Interviewer: A histidine, set in a loop between a glutamate and a cysteine, marks the site on our target, bacterial desulfoferrodoxin.

The target sequence is: MSNEQKFFICEHCGNIIGMIEDAGVPVVCCGKKMTELVANTTDGAQEKHVPVVEVKDNLVYVSVGNVPHPMVEEHFIMWVYLRTNQGGQRKSLTPGSEPKVVFALTEDEEVIEVFEYCNIHGLWKTVL

The starting nanobody is: DVQLVESGGGLVQPGGSLRLSCAASESISGSIDMAWYRQGPGEQRELVAVILRNGILYYADSVKGRFTISRDNAKNMVYLLMSNLRPEDTAVYYCNRLHLGPWGQGTQVTVSS

Here is the predicted structure of the unmutated complex.
Amino acid sequence: MSNEQKFFICEHCGNIIGMIEDAGVPVVCCGKKMTELVANTTDGAQEKHVPVVEVKDNLVYVSVGNVPHPMVEEHFIMWVYLRTNQGGQRKSLTPGSEPKVVFALTEDEEVIEVFEYCNIHGLWKTVL
Amino acid sequence: DVQLVESGGGLVQPGGSLRLSCAASESISGSIDMAWYRQGPGEQRELVAVILRNGILYYADSVKGRFTISRDNAKNMVYLLMSNLRPEDTAVYYCNRLHLGPWGQGTQVTVSS
Repeated sequence: MSNEQKFFICEHCGNIIGMIEDAGVPVVCCGKKMTELVANTTDGAQEKHVPVVEVKDNLVYVSVGNVPHPMVEEHFIMWVYLRTNQGGQRKSLTPGSEPKVVFALTEDEEVIEVFEYCNIHGLWKTVL
Repeated sequence: DVQLVESGGGLVQPGGSLRLSCAASESISGSIDMAWYRQGPGEQRELVAVILRNGILYYADSVKGRFTISRDNAKNMVYLLMSNLRPEDTAVYYCNRLHLGPWGQGTQVTVSS
């Protein structure tokens, strides 16, 4: 099946999980199947949500997005997830910071995709 | 599953006010992020207002200062108070959990002189 990175949310309590190993069994939270977060499907502005990714040497610079996303308590980017051919990294963001993160790669590590999660407009991604 | 019933729409003149109501079949309003969406003719459904479980409020730029979202946990209700309505606010309005979920039938708001 797919080797894609998947994220799920509980619509009742707000728990968010990322799947590491998918055995094909639904995850239940608060008595209900968790809902898959599908990237790039909400009504958010693409220019503010689609991550902009620049790779320079072993560093991955991520800005969210081409137009800087707000970073206020009611509306901010909560985290950015980097998926590579060797695994994943996640960095958290807080209100008041810039919507930017930097990741480091090891040797032979290549970027596949970068996700970001907005507390209002959900999951977004760029595929390299 | 949880059912959501919107009400309170109608025909109103520009500059007028309406209060929309969202009744939930189960106790989902106290601990869950709730939102109002709208869909105008031929348009995609868009987010209008959010009340987060911690009480923080978010509004789309197009409605800031004119719309107020609130909830009444005792009645399991979510409200959208719309003021200073404009023709571009004409739409079917839906309430839902933030980040998708089953949609109700919505309630029509028409702003026309």

What kind of evidence do we have?

Designer: Every structure and binding effect here comes from calculation rather than experiment. Numbering is sequential along each chain, with no antibody scheme.

Interviewer: Take the nanobody's I32W in CDR1, with L98E in CDR3.

Designer: This mutant is predicted to bind far worse, with no reliable pose. Ile32 rests against the target's His12, and Leu98 grazes its Asn119 and Ile120. Tryptophan may be too bulky, or glutamate unwelcome beside a nonpolar side chain.

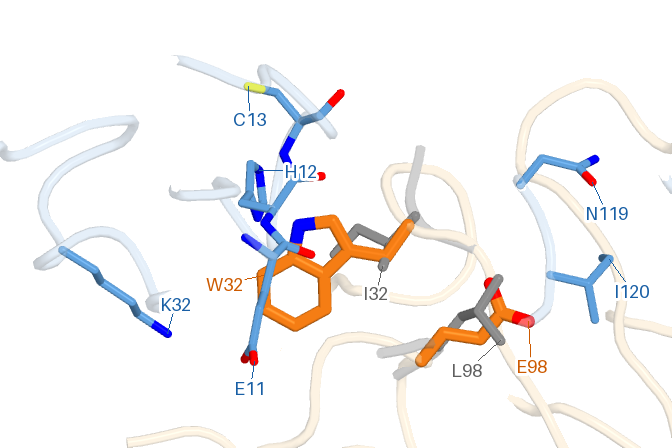
L98E and I32W (old side chains gray, new orange) are overlaid on the earlier pose near the target's His12, Asn119 and Ile120 (blue). Each close-up shows one of several predicted models, with close polar atoms joined by dashes; the text follows the consensus of the predictions, so the two can differ.

Interviewer: What about I32L with L57F in CDR2?

Designer: Predicted binding is essentially unchanged. Leucine, similar in size to isoleucine, still meets the target's His12, while either residue at 57 only skims its Glu74.

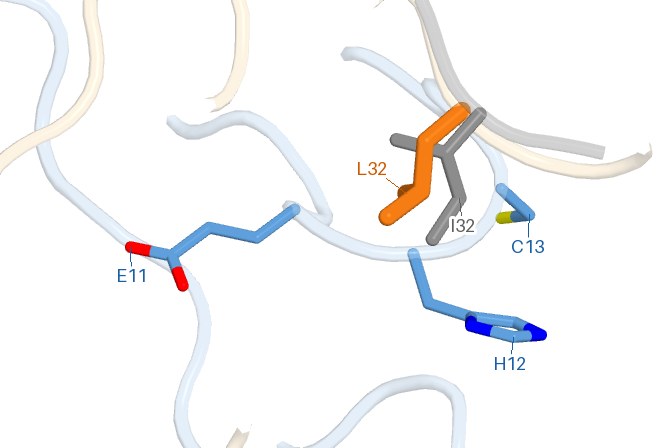
I32L is shown with target Glu11, His12 and Cys13.

Interviewer: And S31N, Y58F and R97K, one in each CDR?

Designer: Together they are predicted to be neutral. Asn31, like serine, makes only glancing contact. Phe58 keeps tyrosine's packing against the target's His75 and Ile120, suggesting the hydroxyl is dispensable. Lys97 preserves the salt bridge to its Glu11.

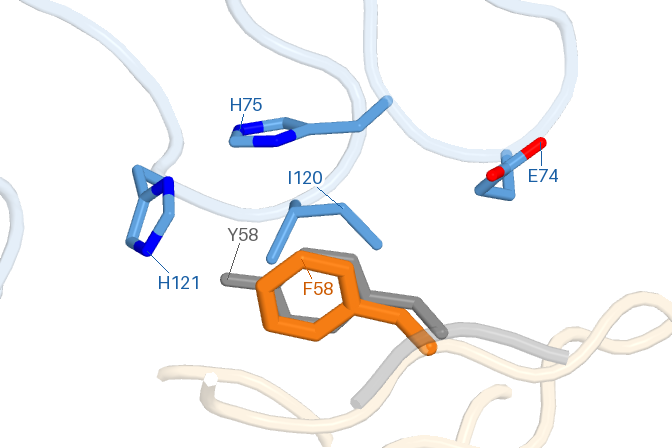
Y58F is shown with target His75 and Ile120.

Interviewer: How do D33Q in CDR1 and H99N in CDR3 fare?

Designer: The mutant is predicted to bind better and becomes the working design. Neither residue at 33 has a steady partner. His99 hydrogen-bonds to the target's Tyr117 and contacts its Ile120 and Gly122; Asn99 merely brushes its Thr42. However, the binder's Leu52 and Tyr58 now reach target Glu74, and its Arg53 bonds to the backbone of target His12. CDR2 may settle more closely, though neither substitution can be credited alone.

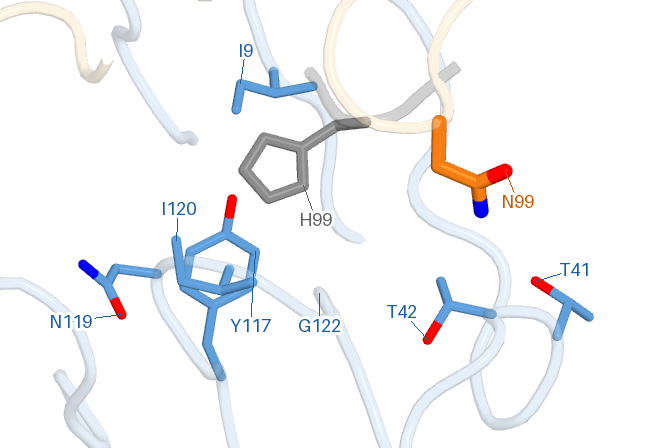
H99N is shown with target Thr42, Tyr117, Ile120 and Gly122.

Interviewer: What does L100I do in CDR3?

Designer: It leaves predicted binding about the same. Leucine lies against the target's Ile9, Glu11 and Thr35, and isoleucine keeps only Glu11, so the other contacts seem to add little.

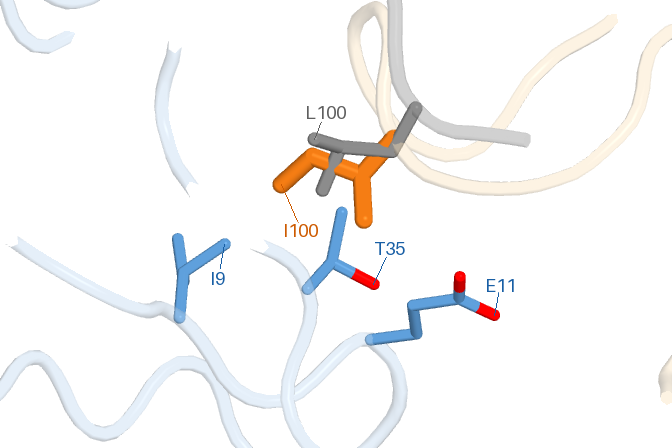
L100I is shown with target Ile9, Glu11 and Thr35.

Interviewer: Consider E26D in CDR1, V50L in CDR2 and R97N.

Designer: Predicted binding is sharply reduced, and no convincing complex emerges. Glu26 and Arg97 form salt bridges with the target's Lys32 and Glu11, respectively, and Val50 sits against its Ile120. Shorter side chains might miss their partners, or leucine might crowd Ile120.

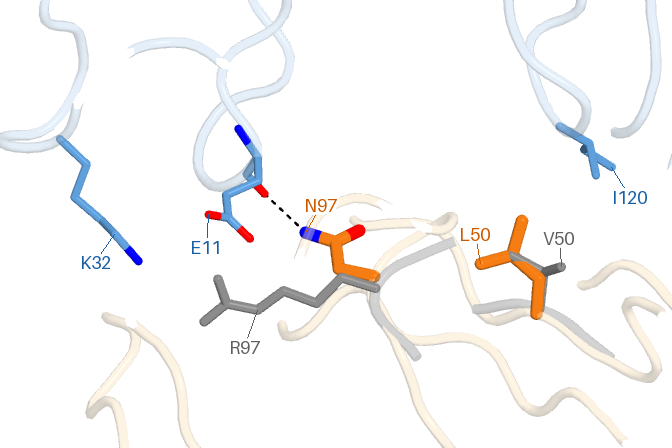
R97N and V50L are shown with target Glu11, Lys32 and Ile120.

Interviewer: And E26N and S31G, with G101D in CDR3?

Designer: That combination is predicted to be deleterious. Uncharged Asn26 loses the salt bridge to the target's Lys32, Gly31 loses a light touch on its His12, and Asp101 brings negative charge near its Glu11. Any of these could contribute.

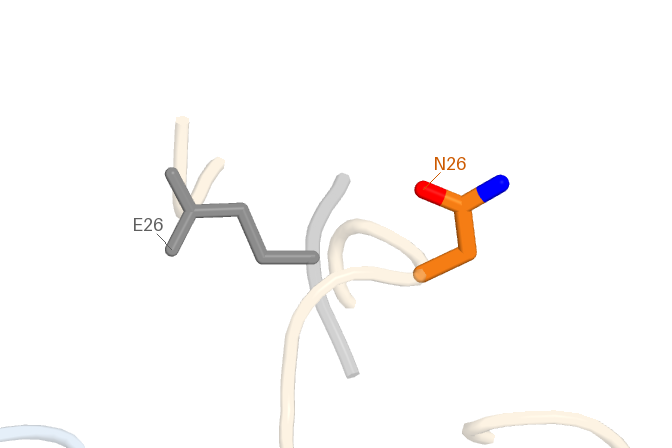
E26N is shown with the old binder overlaid on the new pose and no target residue close enough to draw.

Interviewer: What happens with L52I alone?

Designer: It is predicted to bind worse. Leu52, in CDR2, nestles against the target's Glu74 and Ile120, whereas isoleucine only grazes Glu74 and Asn119. The binder's Ile32 gains contacts, but its Arg53 loses the bond to target His12. Branching nearer the backbone seems to fit poorly here.

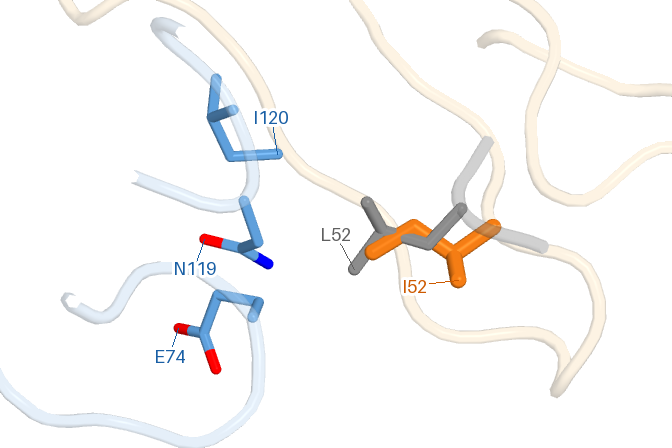
L52I is shown with target Glu74, Asn119 and Ile120.

Interviewer: How about S31T?

Designer: The substitution is predicted to be neutral, so serine stays. Threonine turns a faint contact with the target's His12 into a hydrogen bond to its backbone, and the binder's Arg53 gains one to target Glu11. New hydrogen bonds need not pay, perhaps because they replace bonds to water.

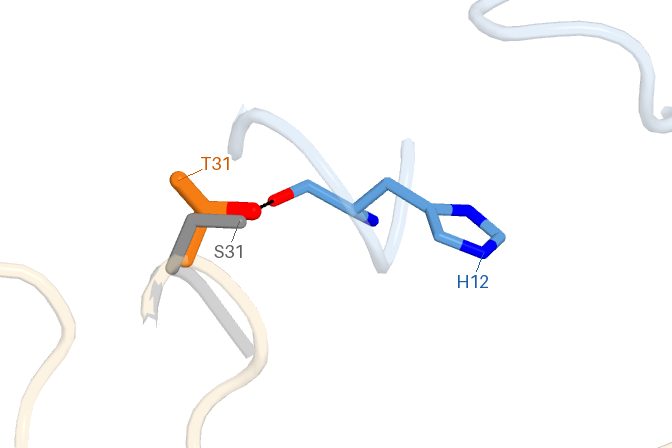
S31T is shown with target His12.

Interviewer: And L100V?

Designer: Predicted binding is improved, and Val100 joins the working design. It gives up leucine's packing on the target's Ile9, Glu11 and Thr35, only brushing Glu11. Meanwhile the binder's Arg53 and Asn99 bond to the backbones of target Glu11 and Ile120, respectively, although its Tyr58 leaves target Glu74. A smaller side chain may let the loops settle.

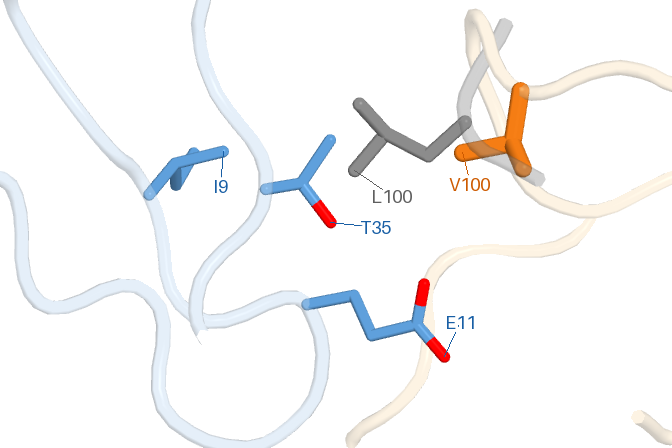
L100V is shown with target Ile9, Glu11 and Thr35.

Interviewer: What of L52H, L57T and Y58H, all in CDR2?

Designer: This mutant is predicted to bind much worse and has no dependable pose. Leu52 and Tyr58 both cover the target's Ile120, which more polar histidines probably do less well. Position 57 has little contact to lose.

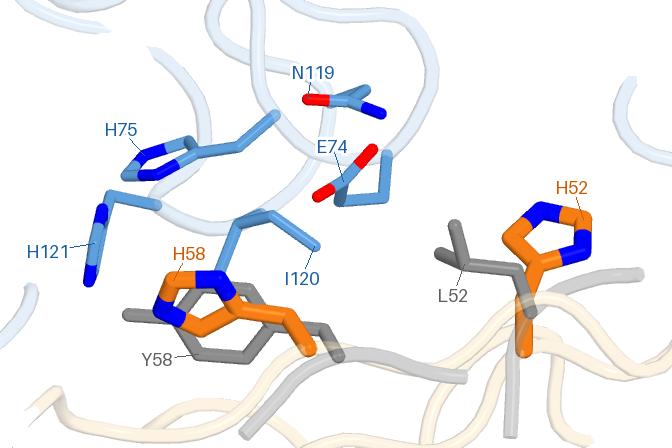
Y58H and L52H are shown with target Glu74, His75 and Ile120.

Interviewer: Suppose we take L52E, Y58R and R97K.

Designer: They are predicted to be strongly deleterious, again without a trustworthy pose. Lys97 is tolerated in an earlier mutant, so suspicion falls on the charges replacing Leu52 and Tyr58. Both would border the target's nonpolar Ile120, and Glu52 would also face its Glu74.

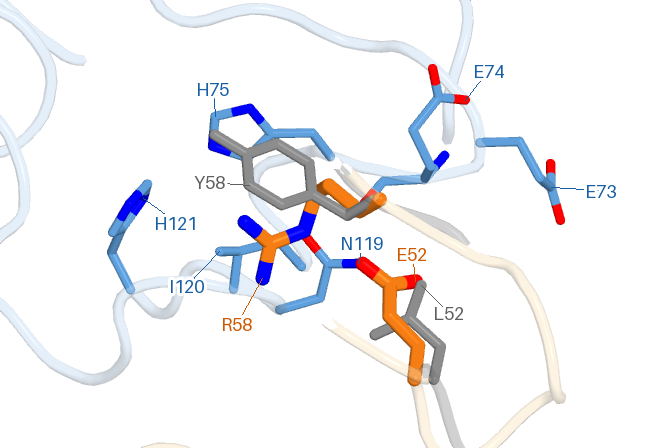
Y58R and L52E are overlaid on the earlier pose near target Glu74, His75 and Ile120.

Interviewer: What about I56L in CDR2, with R97I and V100G?

Designer: The mutant is predicted to bind better, and all three carry forward. Leu56 keeps isoleucine's packing along the target's Glu73 and Glu74. Ile97 still leans on its Glu11 without the salt bridge, and Gly100, like valine, hardly reaches it. The binder's Arg53 gains a bond to the backbone of target Cys13. Credit can't be divided, but the salt bridge appears dispensable here.

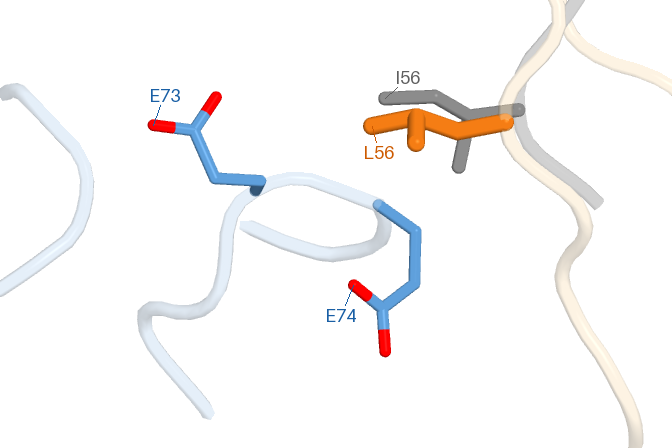
I56L is shown with target Glu73 and Glu74.

Interviewer: And L56V?

Designer: Predicted binding is reduced. Valine still contacts the target's Glu73 and Glu74, but the binder's Arg53 loses its bond to target Cys13. Leucine's longer reach may help position the loop.

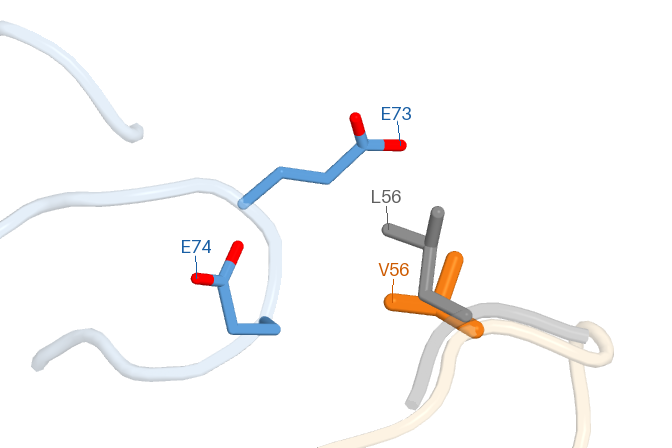
L56V is shown with target Glu73 and Glu74.

Interviewer: How does I32K with Y58W fare?

Designer: The pair is predicted to be deleterious. The binder's Lys32 and Ser31 gain hydrogen bonds to the target's His12, while Trp58 adds one to its His75 and reaches its His121. These richer contacts don't explain the outcome; burying a charge or accommodating a larger ring may carry a cost.

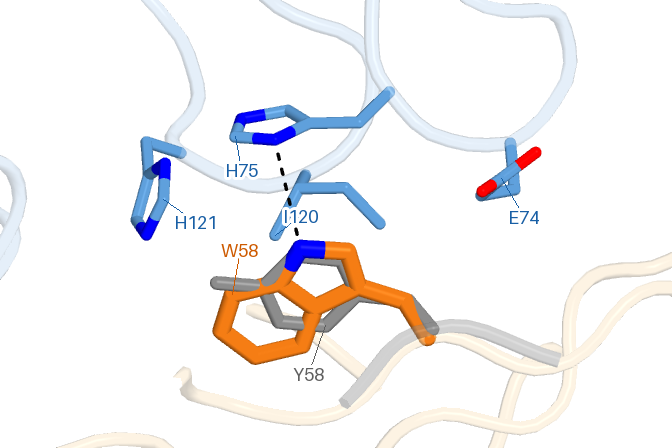
Y58W is shown with target His75, Ile120 and His121.

Interviewer: What about I32L with L52G?

Designer: This mutant is predicted to bind worse. Leu32 retains the target's His12 and adds its Glu11, but Gly52 abandons its Glu74 and Ile120, and the binder's Leu56 slips off target Glu73. Since I32L is tolerated in an earlier pair, removing the side chain at 52 is the likelier cause.

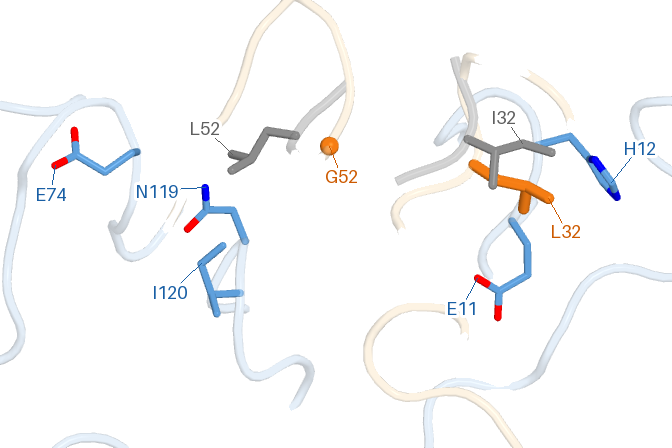
I32L and L52G are shown with target Glu11, His12, Glu74 and Ile120.

Interviewer: And L52F with N99I?

Designer: Predicted binding is greatly reduced. Phe52 keeps leucine's partners, the target's Glu74 and Ile120. Ile99 trades asparagine's bond to the backbone of Ile120 for packing on target Tyr117. Despite gains elsewhere, the binder's Ser31 and Arg53 lose bonds to the backbones of target His12 and Glu11. Either substitution might shift the fit.

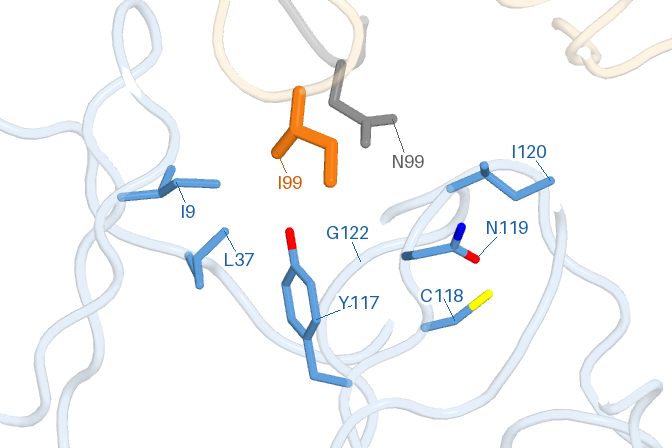
N99I is shown with target Tyr117 and Ile120.

Interviewer: Which design comes out best overall?

Designer: The one carrying D33Q, I56L, R97I, H99N and L100G. It is predicted to bind far better than the start, with moderate confidence in the modelled interface.

Its sequence is: DVQLVESGGGLVQPGGSLRLSCAASESISGSIQMAWYRQGPGEQRELVAVILRNGLLYYADSVKGRFTISRDNAKNMVYLLMSNLRPEDTAVYYCNILNGGPWGQGTQVTVSS

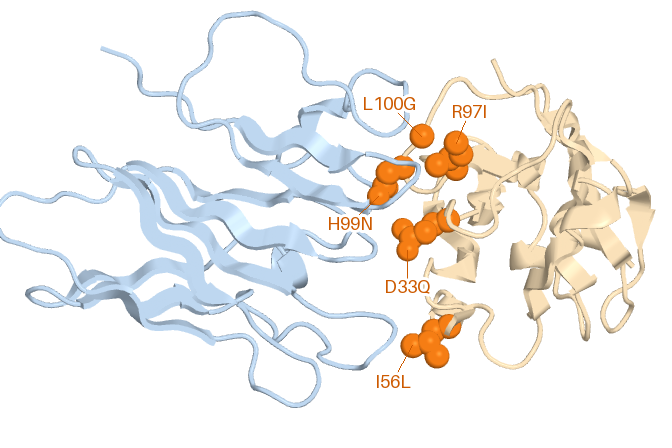
The final complex shows the target in pale blue, the binder in pale orange and the changed side chains as orange spheres.

Interviewer: So what does this target want from a binder?

Designer: The predictions favor nonpolar cover for the target's Ile120 and the neighboring Glu73 to His75 loop, supplied by the binder's Val50, Leu52, Leu56 and a tyrosine or phenylalanine at 58. Leu52 looks especially particular, as every mutant replacing it fares worse.

They also favor hydrogen bonds to the target's backbone: from the binder's Arg53 to Glu11, His12 and Cys13, from Ser31 to His12, from Asn99 to Ile120, and from framework Leu47 to Asp43. A medium aliphatic side chain suits binder position 32, isoleucine serves at 97, and 100 does best small.

Avoid shortening Leu56 and, judging from combined substitutions, avoid charge or extra bulk at binder positions 32, 52 and 58. Added contacts alone do not ensure better predicted binding.